The site on this L,D-TPase catalytic domain-containing protein from Eubacteriales poses a mixed chemical problem. Much of it consists of loops, where aromatic and aliphatic side chains lie among exposed backbone groups, amides and positive charges. A binder must cover the nonpolar surface while finding partners for the polar groups that it shields from water.

Target sequence: MNLYPYENYFFLRSPNVTYSITINRAARRLTLYKNGKVYKTYPVAVGKSGTPTPAGTFRIINKQINPGGPYGARWMGLSAKGIGIHGTNNPHSIGSYVSNGCIRMYNKDVIELFNIVPVGTVVRII

Starting design, a minibinder of 83 residues in three helices: DSDEDRRRRRRRRRIAERLARRHVKKIIRKLEALDDDDDEKYFILQNKLEQLFELYKKVGAAVKKNDFKAAKKHLANMAELAQ

Predicted starting complex, target first:
Amino acid sequence: MNLYPYENYFFLRSPNVTYSITINRAARRLTLYKNGKVYKTYPVAVGKSGTPTPAGTFRIINKQINPGGPYGARWMGLSAKGIGIHGTNNPHSIGSYVSNGCIRMYNKDVIELFNIVPVGTVVRII
Amino acid sequence: DSDEDRRRRRRRRRIAERLARRHVKKIIRKLEALDDDDDEKYFILQNKLEQLFELYKKVGAAVKKNDFKAAKKHLANMAELAQ
């Protein structure tokens, strides 16, 4: 299977846009920054007290559409072991401290975020 | 495993690979149509293209193993992403 004619499109131009994410566990909010300014904000579920979402500075290291199981529409893995930003099959959980450490989003929200941010995007969890 | 079965599998492989290339080409055509001043849309389409390239590899691996159920799943994911 050959995509070599299409690989040159990765070098056509560089974007002038940088995205970053801050997740505020106390607020259960994920904020997307575009070029250092607040661009979008989303409600999230985060880890419960016995399995908290880790604080720190991380990066998105992988992305998967339709990951299966309880993860909803999208998965974006973080550089924190076993932690990701993902959708949910249980939207009632959004806004709560209910996960085993991952950050849950409504499926419509995680689809939008997945389309915007690349692998390597900085994710700060406070 | 008859000659007809082997011919049927080769045809399914070729169709799967052609469909996968169609989804990649769709995003490339959108990139080619962009104005130079739409950096946000360019960034989004580049992200999609990277994800489509990974799925294209998965289609190829699946059809080499004659796992057409997996290939169909990956193709559906490519179609959804290429929207």
């Amino acid at each position: 299977m050959n995509l070599y004619p299409y690989e040159n499109y990765f070098f056509l131009r560089s974007p002038n846009v940088t995205y970053s994410i801050t997740i505020n566990r106390a607020a259960r909010r994920l904020t997307l920054y575009k070029n250092g300014k607040v661009y979008k904000t989303y409600p999230v579920a985060v880890g419960k007290s016995g399995t908290p979402t880790p604080a720190g500075t991380f990066r998105i290291i992988n992305k998967q559409i339709n990951p299966g199981g309880p993860y909803g529409a999208r998965w974006m893995g973080l550089s924190a072991k076993g932690i990701g930003i993902h959708g949910t099959n249980n939207p009632h959980s959004i806004g709560s401290y209910v996960s085993n450490g991952c950050i849950r989003m409504y499926n419509k929200d995680v689809i939008e975020l997945f389309n915007i941010v690349p692998v390597g995007t900085v994710v700060r969890i406070i | 495993d008859s000659d007809e079965d082997r011919r049927r599998r080769r045809r399914r492989r070729r169709i799967a690979e052609r469909l996968a290339r169609r989804h990649v080409k769709k995003i490339i055509r959108k990139l080619e149509a962009l104005d130079d001043d739409d950096d946000e849309k360019y960034f989004i389409l580049q992200n999609k293209l990277e994800q489509l390239f990974e799925l294209y590899k998965k289609v190829g691996a699946a059809v080499k193993k004659n796992d057409f159920k997996a290939a169909k799943k990956h193709l559906a994911n490519m179609a959804e992403l290429a929207q």

All structures and binding outcomes here are computed predictions, not measurements. Each candidate is made from the incumbent, the best design so far, and its changes carry forward only if it is predicted to do better.

The first candidate is Asp36Trp+Asn47Ile. Binder loop residue Asp36 forms a salt bridge and a backbone hydrogen bond with target Arg13, while Asn47 in helix 2 bonds to the backbone of target Ile116 and rests against target Pro118. Compared with the incumbent, its predicted binding is far worse. The binder cannot be placed reliably, so no new contacts can be assigned. Lost polar pairing is a plausible cause, but either change could be responsible.

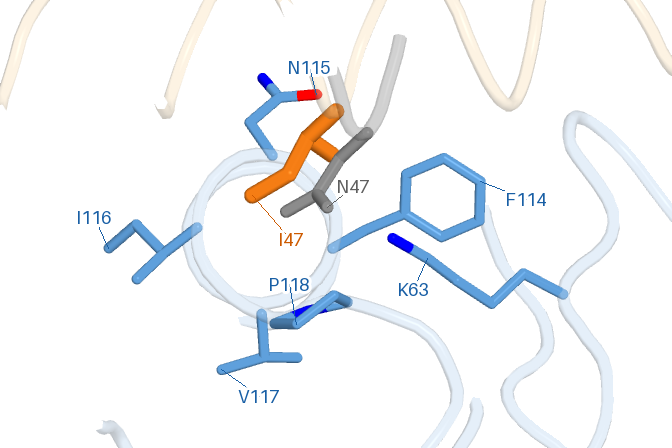
Asn47Ile near target Asn115, Ile116 and Pro118, with the old side chain in gray, the new one in orange and target residues in blue. Each close-up shows one of several predicted models, with close polar atoms joined by dashes; some don't hold up in repeat predictions, and the text doesn't count them.

Asn47Gln alone lengthens the amide that bonds to the backbone of target Ile116. The predicted outcome for engagement of the target is a loss. Gln47 still meets target Pro118 but loses the hydrogen bond, and binder Tyr56 loses its bond to the backbone of target Asn2. Because the functional group is unchanged, this position appears sensitive to reach.

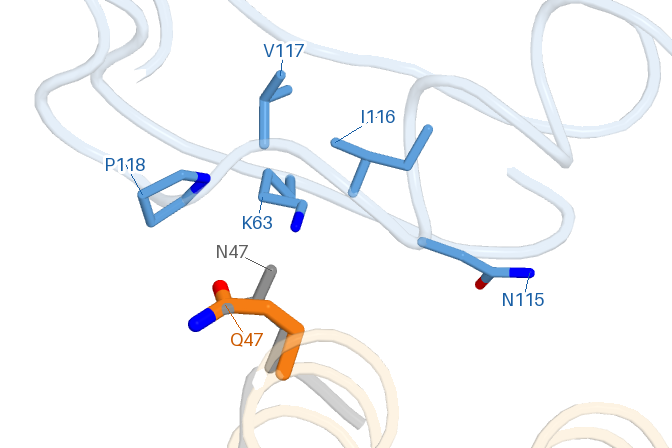
Asn47Gln beside target Asn115, Ile116, Val117 and Pro118.

Leu34Glu+Leu81Gln replaces a loop leucine that grazes target Arg13 and a helix 3 leucine at the edge of target Ile65, Phe114 and Asn115. The pair leaves the modelled complex about as stable as before. Glu34 finds no lasting partner, whereas Gln81 lies against target Ile65 and bonds to target Asn115. These gains may be offset elsewhere, since binder Asp36 and Tyr42 lose polar links to target Arg13.

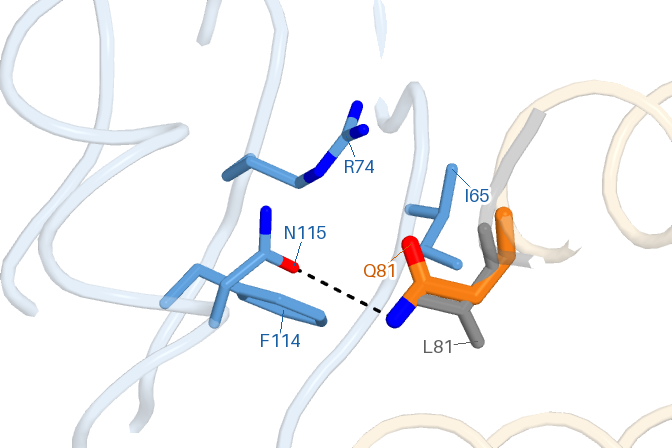
Leu81Gln with target Ile65, Arg74, Phe114 and Asn115.

Lys25Glu reverses the charge of a helix 1 residue that leans on target Tyr6. Set against the incumbent, the variant is predicted to bind better. Glu25 keeps the packing and adds a hydrogen bond to that tyrosine, probably because a carboxylate can accept a bond from the phenolic hydroxyl, which lysine cannot. Binder Leu49, Tyr56 and Lys57 gain contact with target Tyr9, Tyr6 and Leu3, respectively, although the salt bridge of binder Asp36 disappears. This candidate becomes the incumbent.

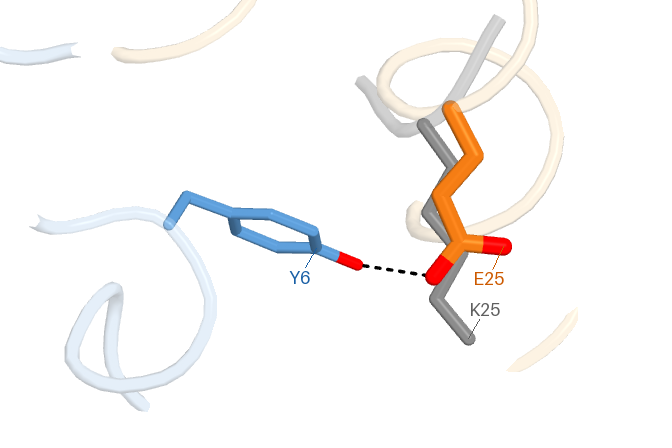
Lys25Glu beside target Tyr6.

Arg9His alters a helix 1 residue with no persistent target contact. The computed outcome for engagement is essentially no change. His9 is likewise outside the interface, which probably explains the indifference.

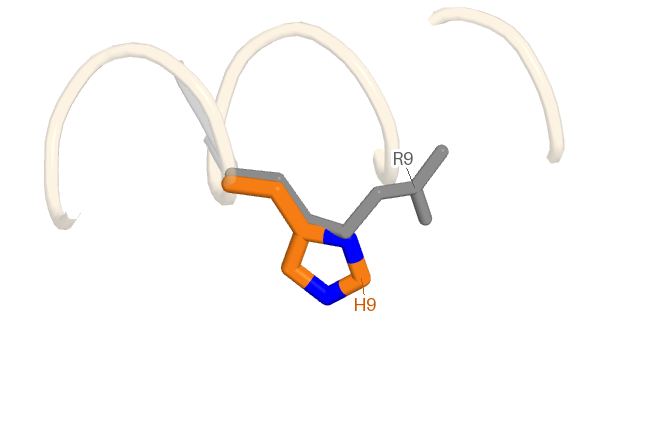
Arg9His, with no target residue close enough to be drawn.

Ile44Thr+Gly60Pro changes helix 2, where Ile44 sits against target Asn115 and Gly60 brushes target Met1. The pair is predicted to destabilize the complex. Pro60 gains packing against target Met1, but Thr44 scarcely reaches target Asn115, and binder Tyr42 loses its bond to the backbone of target Arg13. Proline lacks the amide hydrogen that a helix needs, so distortion may contribute, as may the smaller side chain at position 44.

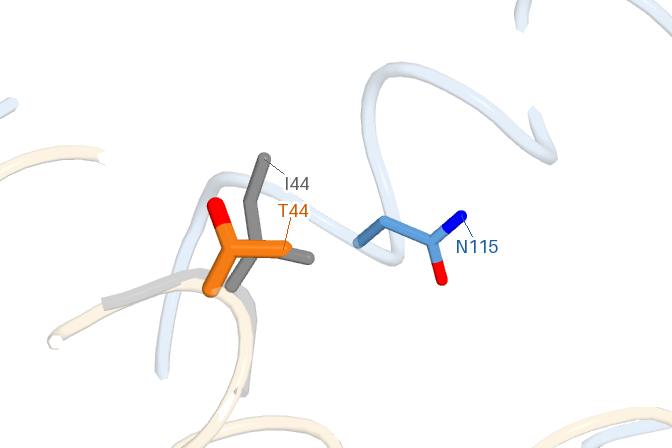
Ile44Thr beside target Asn115.

In Phe43Val+Asn77Asp, the original helix 2 phenylalanine covers target Pro15 and Val17, and the helix 3 asparagine contacts target Ile65 and bonds to target Asn66. Relative to the incumbent, predicted binding is far better. Val43 retains only target Pro15, while Asp77 keeps its predecessor's partners. Binder Asp36 and Gln46 gain backbone hydrogen bonds with target Arg13, and binder Glu40 settles against target Lys34. A smaller residue 43 may let the target loop seat more closely, and an acid at 77 may suit the region near target Arg74, but neither effect is isolated. Both changes join Lys25Glu in the incumbent.

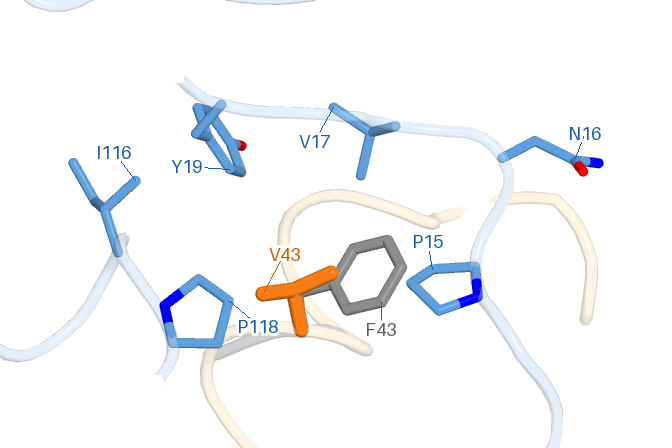
Phe43Val among target Pro15, Val17, Tyr19 and Pro118.

Glu32Gly+Phe53Leu changes a helix 1 acid bonded to target Tyr9 and a helix 2 ring surrounded by target Leu3, Tyr6, Tyr9 and Phe10. The expected effect on engagement is negligible. Gly32 has no stable contact, and Leu53 keeps target Tyr6 and Phe10, while binder Leu49 also reaches that phenylalanine. The patch seems to accept aliphatic as well as aromatic cover.

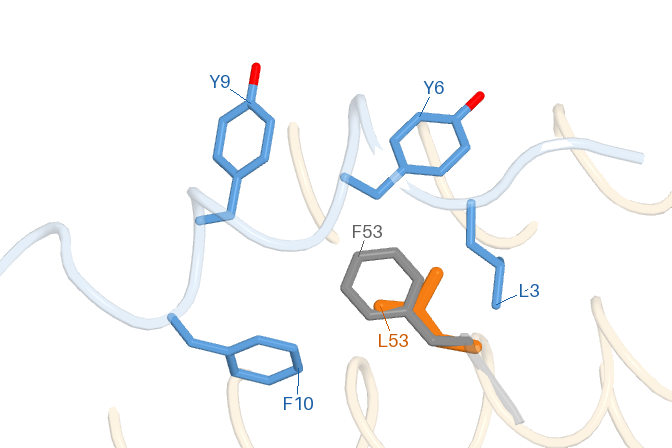
Phe53Leu with target Leu3, Tyr6, Tyr9 and Phe10.

Leu49Ile moves the branch point of a helix 2 side chain that rests on target Tyr9. It leaves the predicted stability of the complex about the same. Ile49 only skims the ring, but binder Leu31 now contacts target Tyr9 and Leu12, which may compensate.

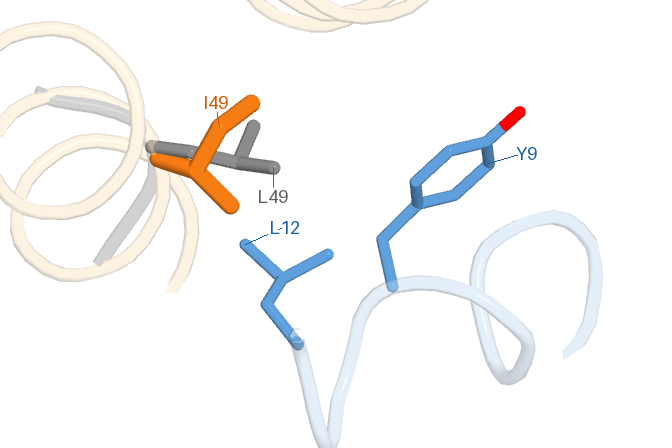
Leu49Ile near target Tyr9 and Leu12.

Gln46Arg replaces a helix 2 amide that touches target Leu12 and bonds to the backbone of target Arg13. Its computed binding is roughly equivalent to the incumbent's. Arg46 keeps the leucine contact, presumably through its methylene chain, but not the hydrogen bond, which therefore appears dispensable here.

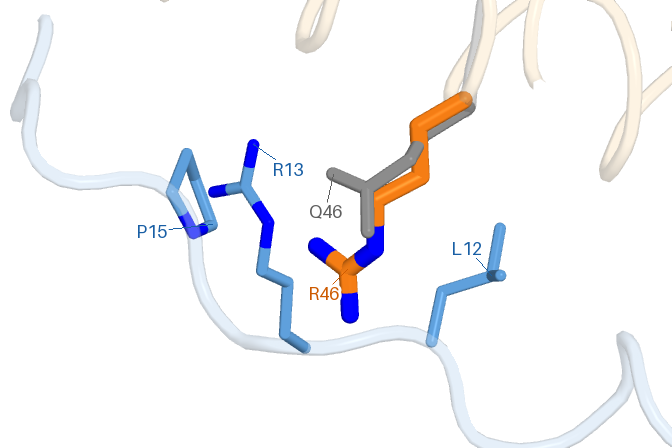
Gln46Arg beside target Leu12, Arg13 and Pro15.

Tyr42Gln+Glu80Arg involves separate patches. Tyr42 in helix 2 lies along target Arg13 and bonds to its backbone, while Glu80 in helix 3 contacts target Ile65, bonds to target Asn66 and forms a salt bridge with target Arg74. The predicted outcome for engagement is a large loss. Gln42 shifts to target Pro15, and Arg80 keeps only marginal contact with target Ile65 and Asn66. Repulsion from target Arg74 is a likely factor, although removal of the tyrosine may also matter.

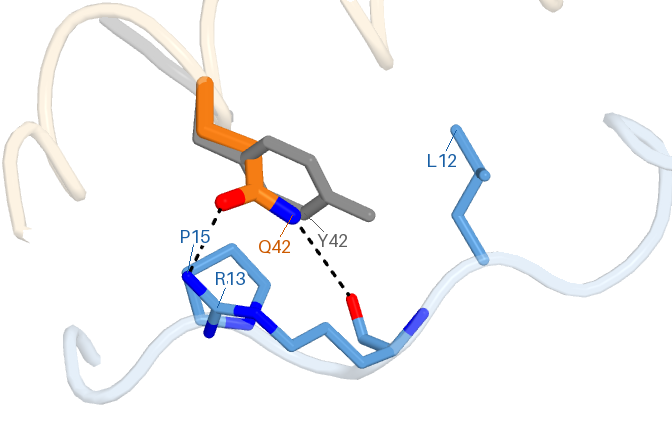
Tyr42Gln with target Leu12, Arg13 and Pro15.

Gln46Leu+Glu80Ser changes the binder glutamine at target Leu12 and Arg13, together with the acid that engages target Ile65, Asn66 and Arg74. The pair strongly destabilizes the modelled complex. Leu46 holds only target Leu12, Ser80 hardly reaches target Ile65, and binder Asp36 and Asp39 lose polar links to target Arg13. Since Gln46Arg gives up the same hydrogen bond without evident cost, suspicion falls on position 80, though leucine at 46 may carry its own penalty.

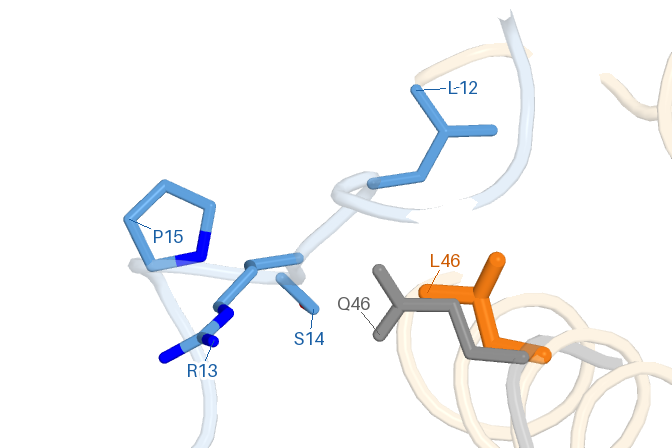
Gln46Leu beside target Leu12, Arg13, Ser14 and Pro15.

Lys48Phe+Asp77Thr replaces a helix 2 lysine at the fringe of target Asn115 and the helix 3 aspartate at target Ile65 and Asn66. Against the incumbent, its binding is predicted to be far worse. Phe48 lies against target Asn115, and Thr77 keeps target Ile65 but loses the bond to target Asn66. Binder Glu80 also loses its packing and its salt bridge to target Arg74. This suggests a disturbed helix 3 network, without excluding an effect of the phenylalanine.

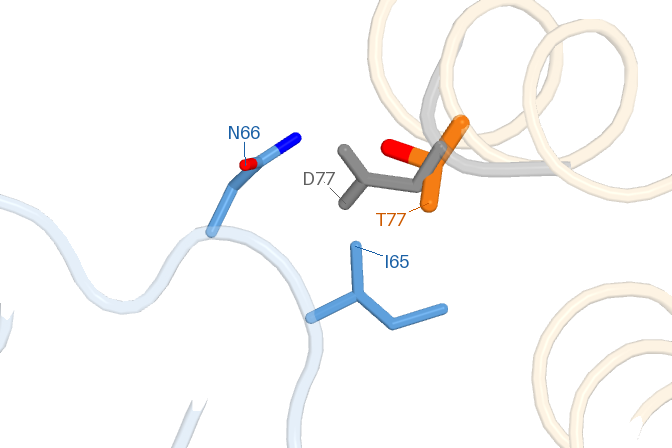
Asp77Thr with target Ile65 and Asn66.

Val24Phe enlarges a helix 1 residue that contacts target Tyr6. Modelled engagement shows no clear change. Phe24 spans target Leu3 and Tyr6, but binder Ile28 loses that tyrosine, so the extra bulk seems mainly to redistribute the packing.

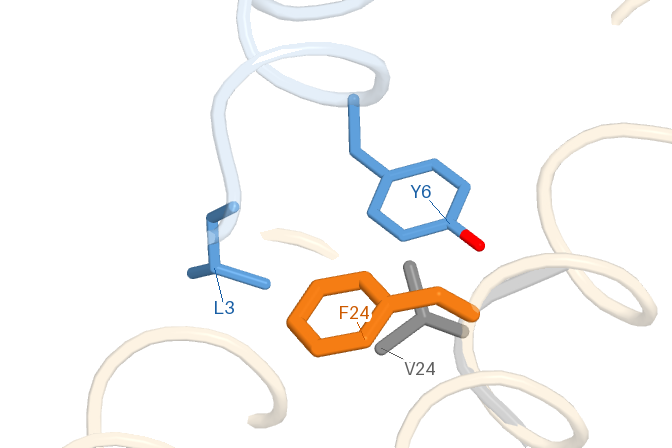
Val24Phe near target Leu3 and Tyr6.

Asp39Ile+Gln51Glu alters helix 2. Asp39 forms a salt bridge with target Arg13, lies along target Pro15, Asn16 and Val17, and bonds to the asparagine's backbone, while Gln51 touches target Lys63 and Phe114. The changes are expected to destabilize the complex. Ile39 retains only target Val17, whereas Glu51 keeps the glutamine's contacts. Loss of the aspartate's polar bonds is thus the likelier cause, though it is not tested alone.

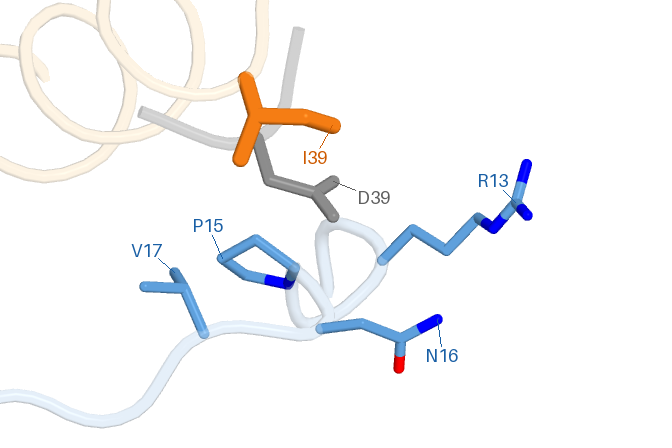
Asp39Ile among target Arg13, Pro15, Asn16 and Val17.

Glu32Arg+Lys58Leu replaces the helix 1 acid bonded to target Tyr9 and a helix 2 lysine with no regular target partner. Compared with the incumbent, predicted binding is about equal. Arg32 both bonds to and lies against target Tyr9, and Leu58 stays off the interface. Together with the glycine variant, this suggests that position 32 has little charge preference.

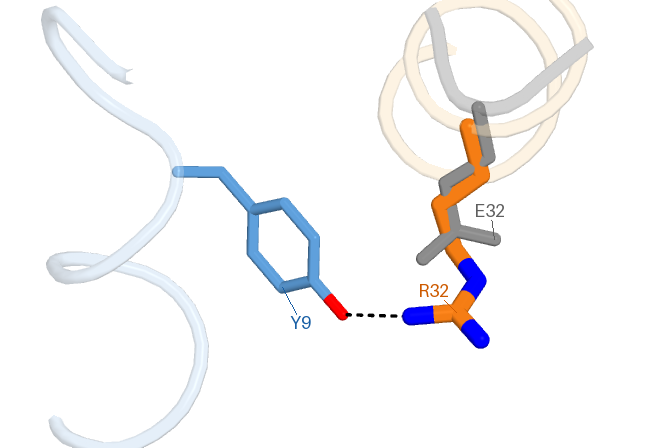
Glu32Arg beside target Tyr9.

Leu49Met+Lys57Ala changes helix 2 residues that rest on target Tyr9 and Leu3, respectively. The computed outcome for engagement is no appreciable change. Met49 makes only glancing contact and Ala57 none that persists, while binder Tyr42 gains target Leu12 and Pro15. The original contacts appear peripheral or readily replaced.

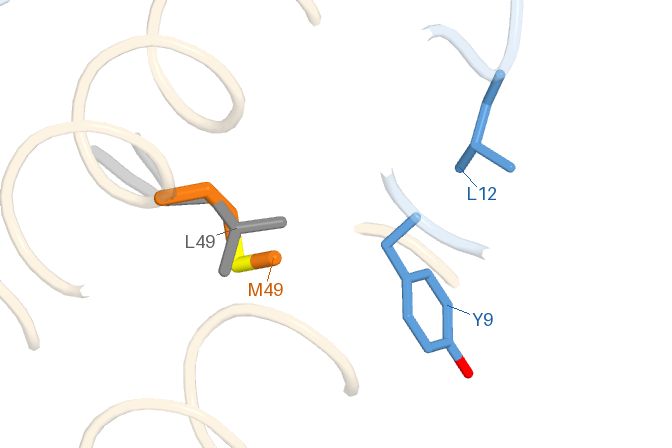
Leu49Met near target Tyr9 and Leu12.

Asp36Asn+Tyr56Phe alters the loop residue with a backbone hydrogen bond to target Arg13, and the helix 2 tyrosine that covers target Met1, Asn2, Leu3 and Tyr6 and bonds to the asparagine's backbone. The pair leaves predicted stability essentially unchanged. Asn36 only grazes the arginine, and Phe56 loses the hydrogen bond and target Tyr6. Binder Arg21 forms new bonds to target Tyr6 and the backbone of target Asn2, perhaps standing in for the missing hydroxyl.

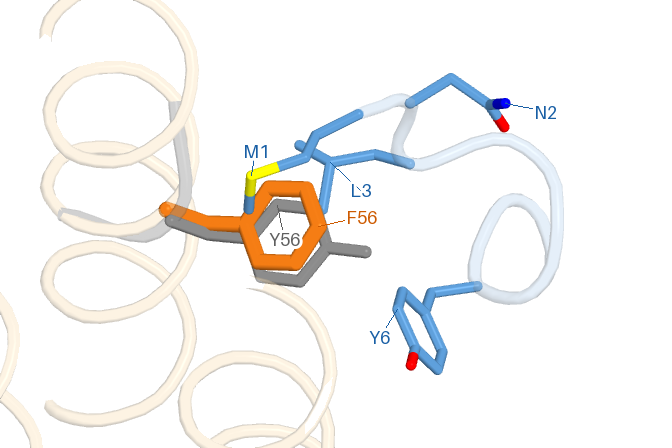
Tyr56Phe with target Met1, Asn2, Leu3 and Tyr6.

Glu17Leu places a hydrophobic side chain where a helix 1 glutamate touches target Met1. Its predicted binding matches the incumbent's closely. Leu17 makes no sustained contact with the methionine, suggesting that this position contributes little.

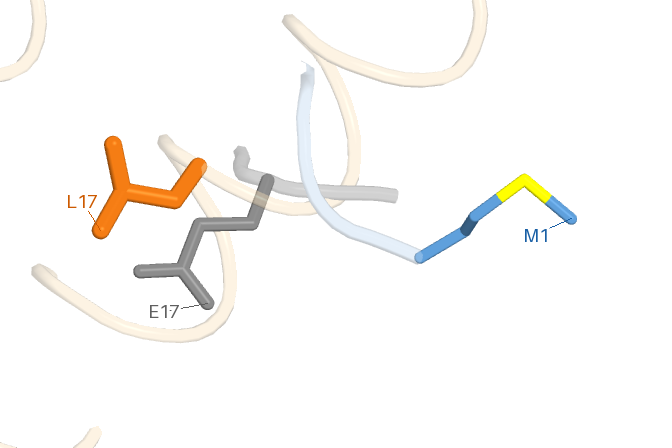
Glu17Leu near target Met1.

The best design overall is Lys25Glu+Phe43Val+Asn77Asp. It is predicted to bind far better than the starting design, and its interface is modelled with confidence.

Final sequence: DSDEDRRRRRRRRRIAERLARRHVEKIIRKLEALDDDDDEKYVILQNKLEQLFELYKKVGAAVKKNDFKAAKKHLADMAELAQ

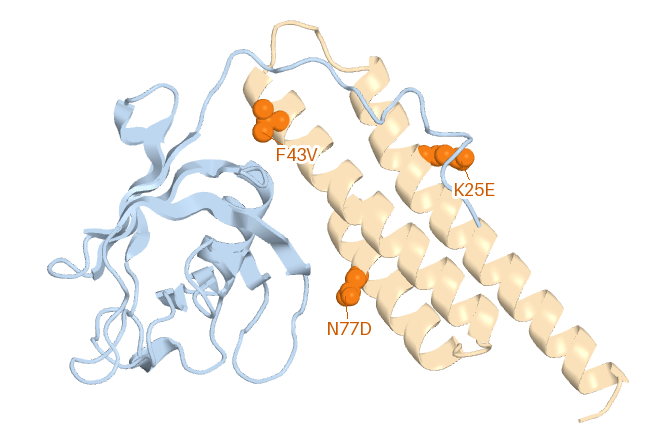
The final complex, with the target in pale blue, the binder in pale orange and the side chains that differ from the start as orange spheres.

The predictions favor a binder that combines adaptable nonpolar cover with well-placed polar groups. Over target Leu3, Tyr6, Tyr9 and Phe10, binder positions 24, 28, 49, 53 and 56 supply hydrophobic side chains, and the nonpolar replacements tried there make little difference. The gain at this patch comes with Glu25, a hydrogen bond partner for target Tyr6. Binder position 47 favors the short amide of asparagine, which in the final complex bonds to the backbone of target Asn115, Ile116 and Val117.

The other preferences rest on paired changes and are less certain. Along the target loop from Arg13 to Val17, the predictions favor binder Asp39, Tyr42 and a compact Val43, with Ile44 against target Asn115. Facing target Ile65, Asn66 and Arg74, they favor the binder acids Asp77 and Glu80. They argue against lengthening binder residue 47, putting hydrophobic residues at 39 or 47, introducing proline into helix 2, and removing or reversing the negative charge at 77 and 80.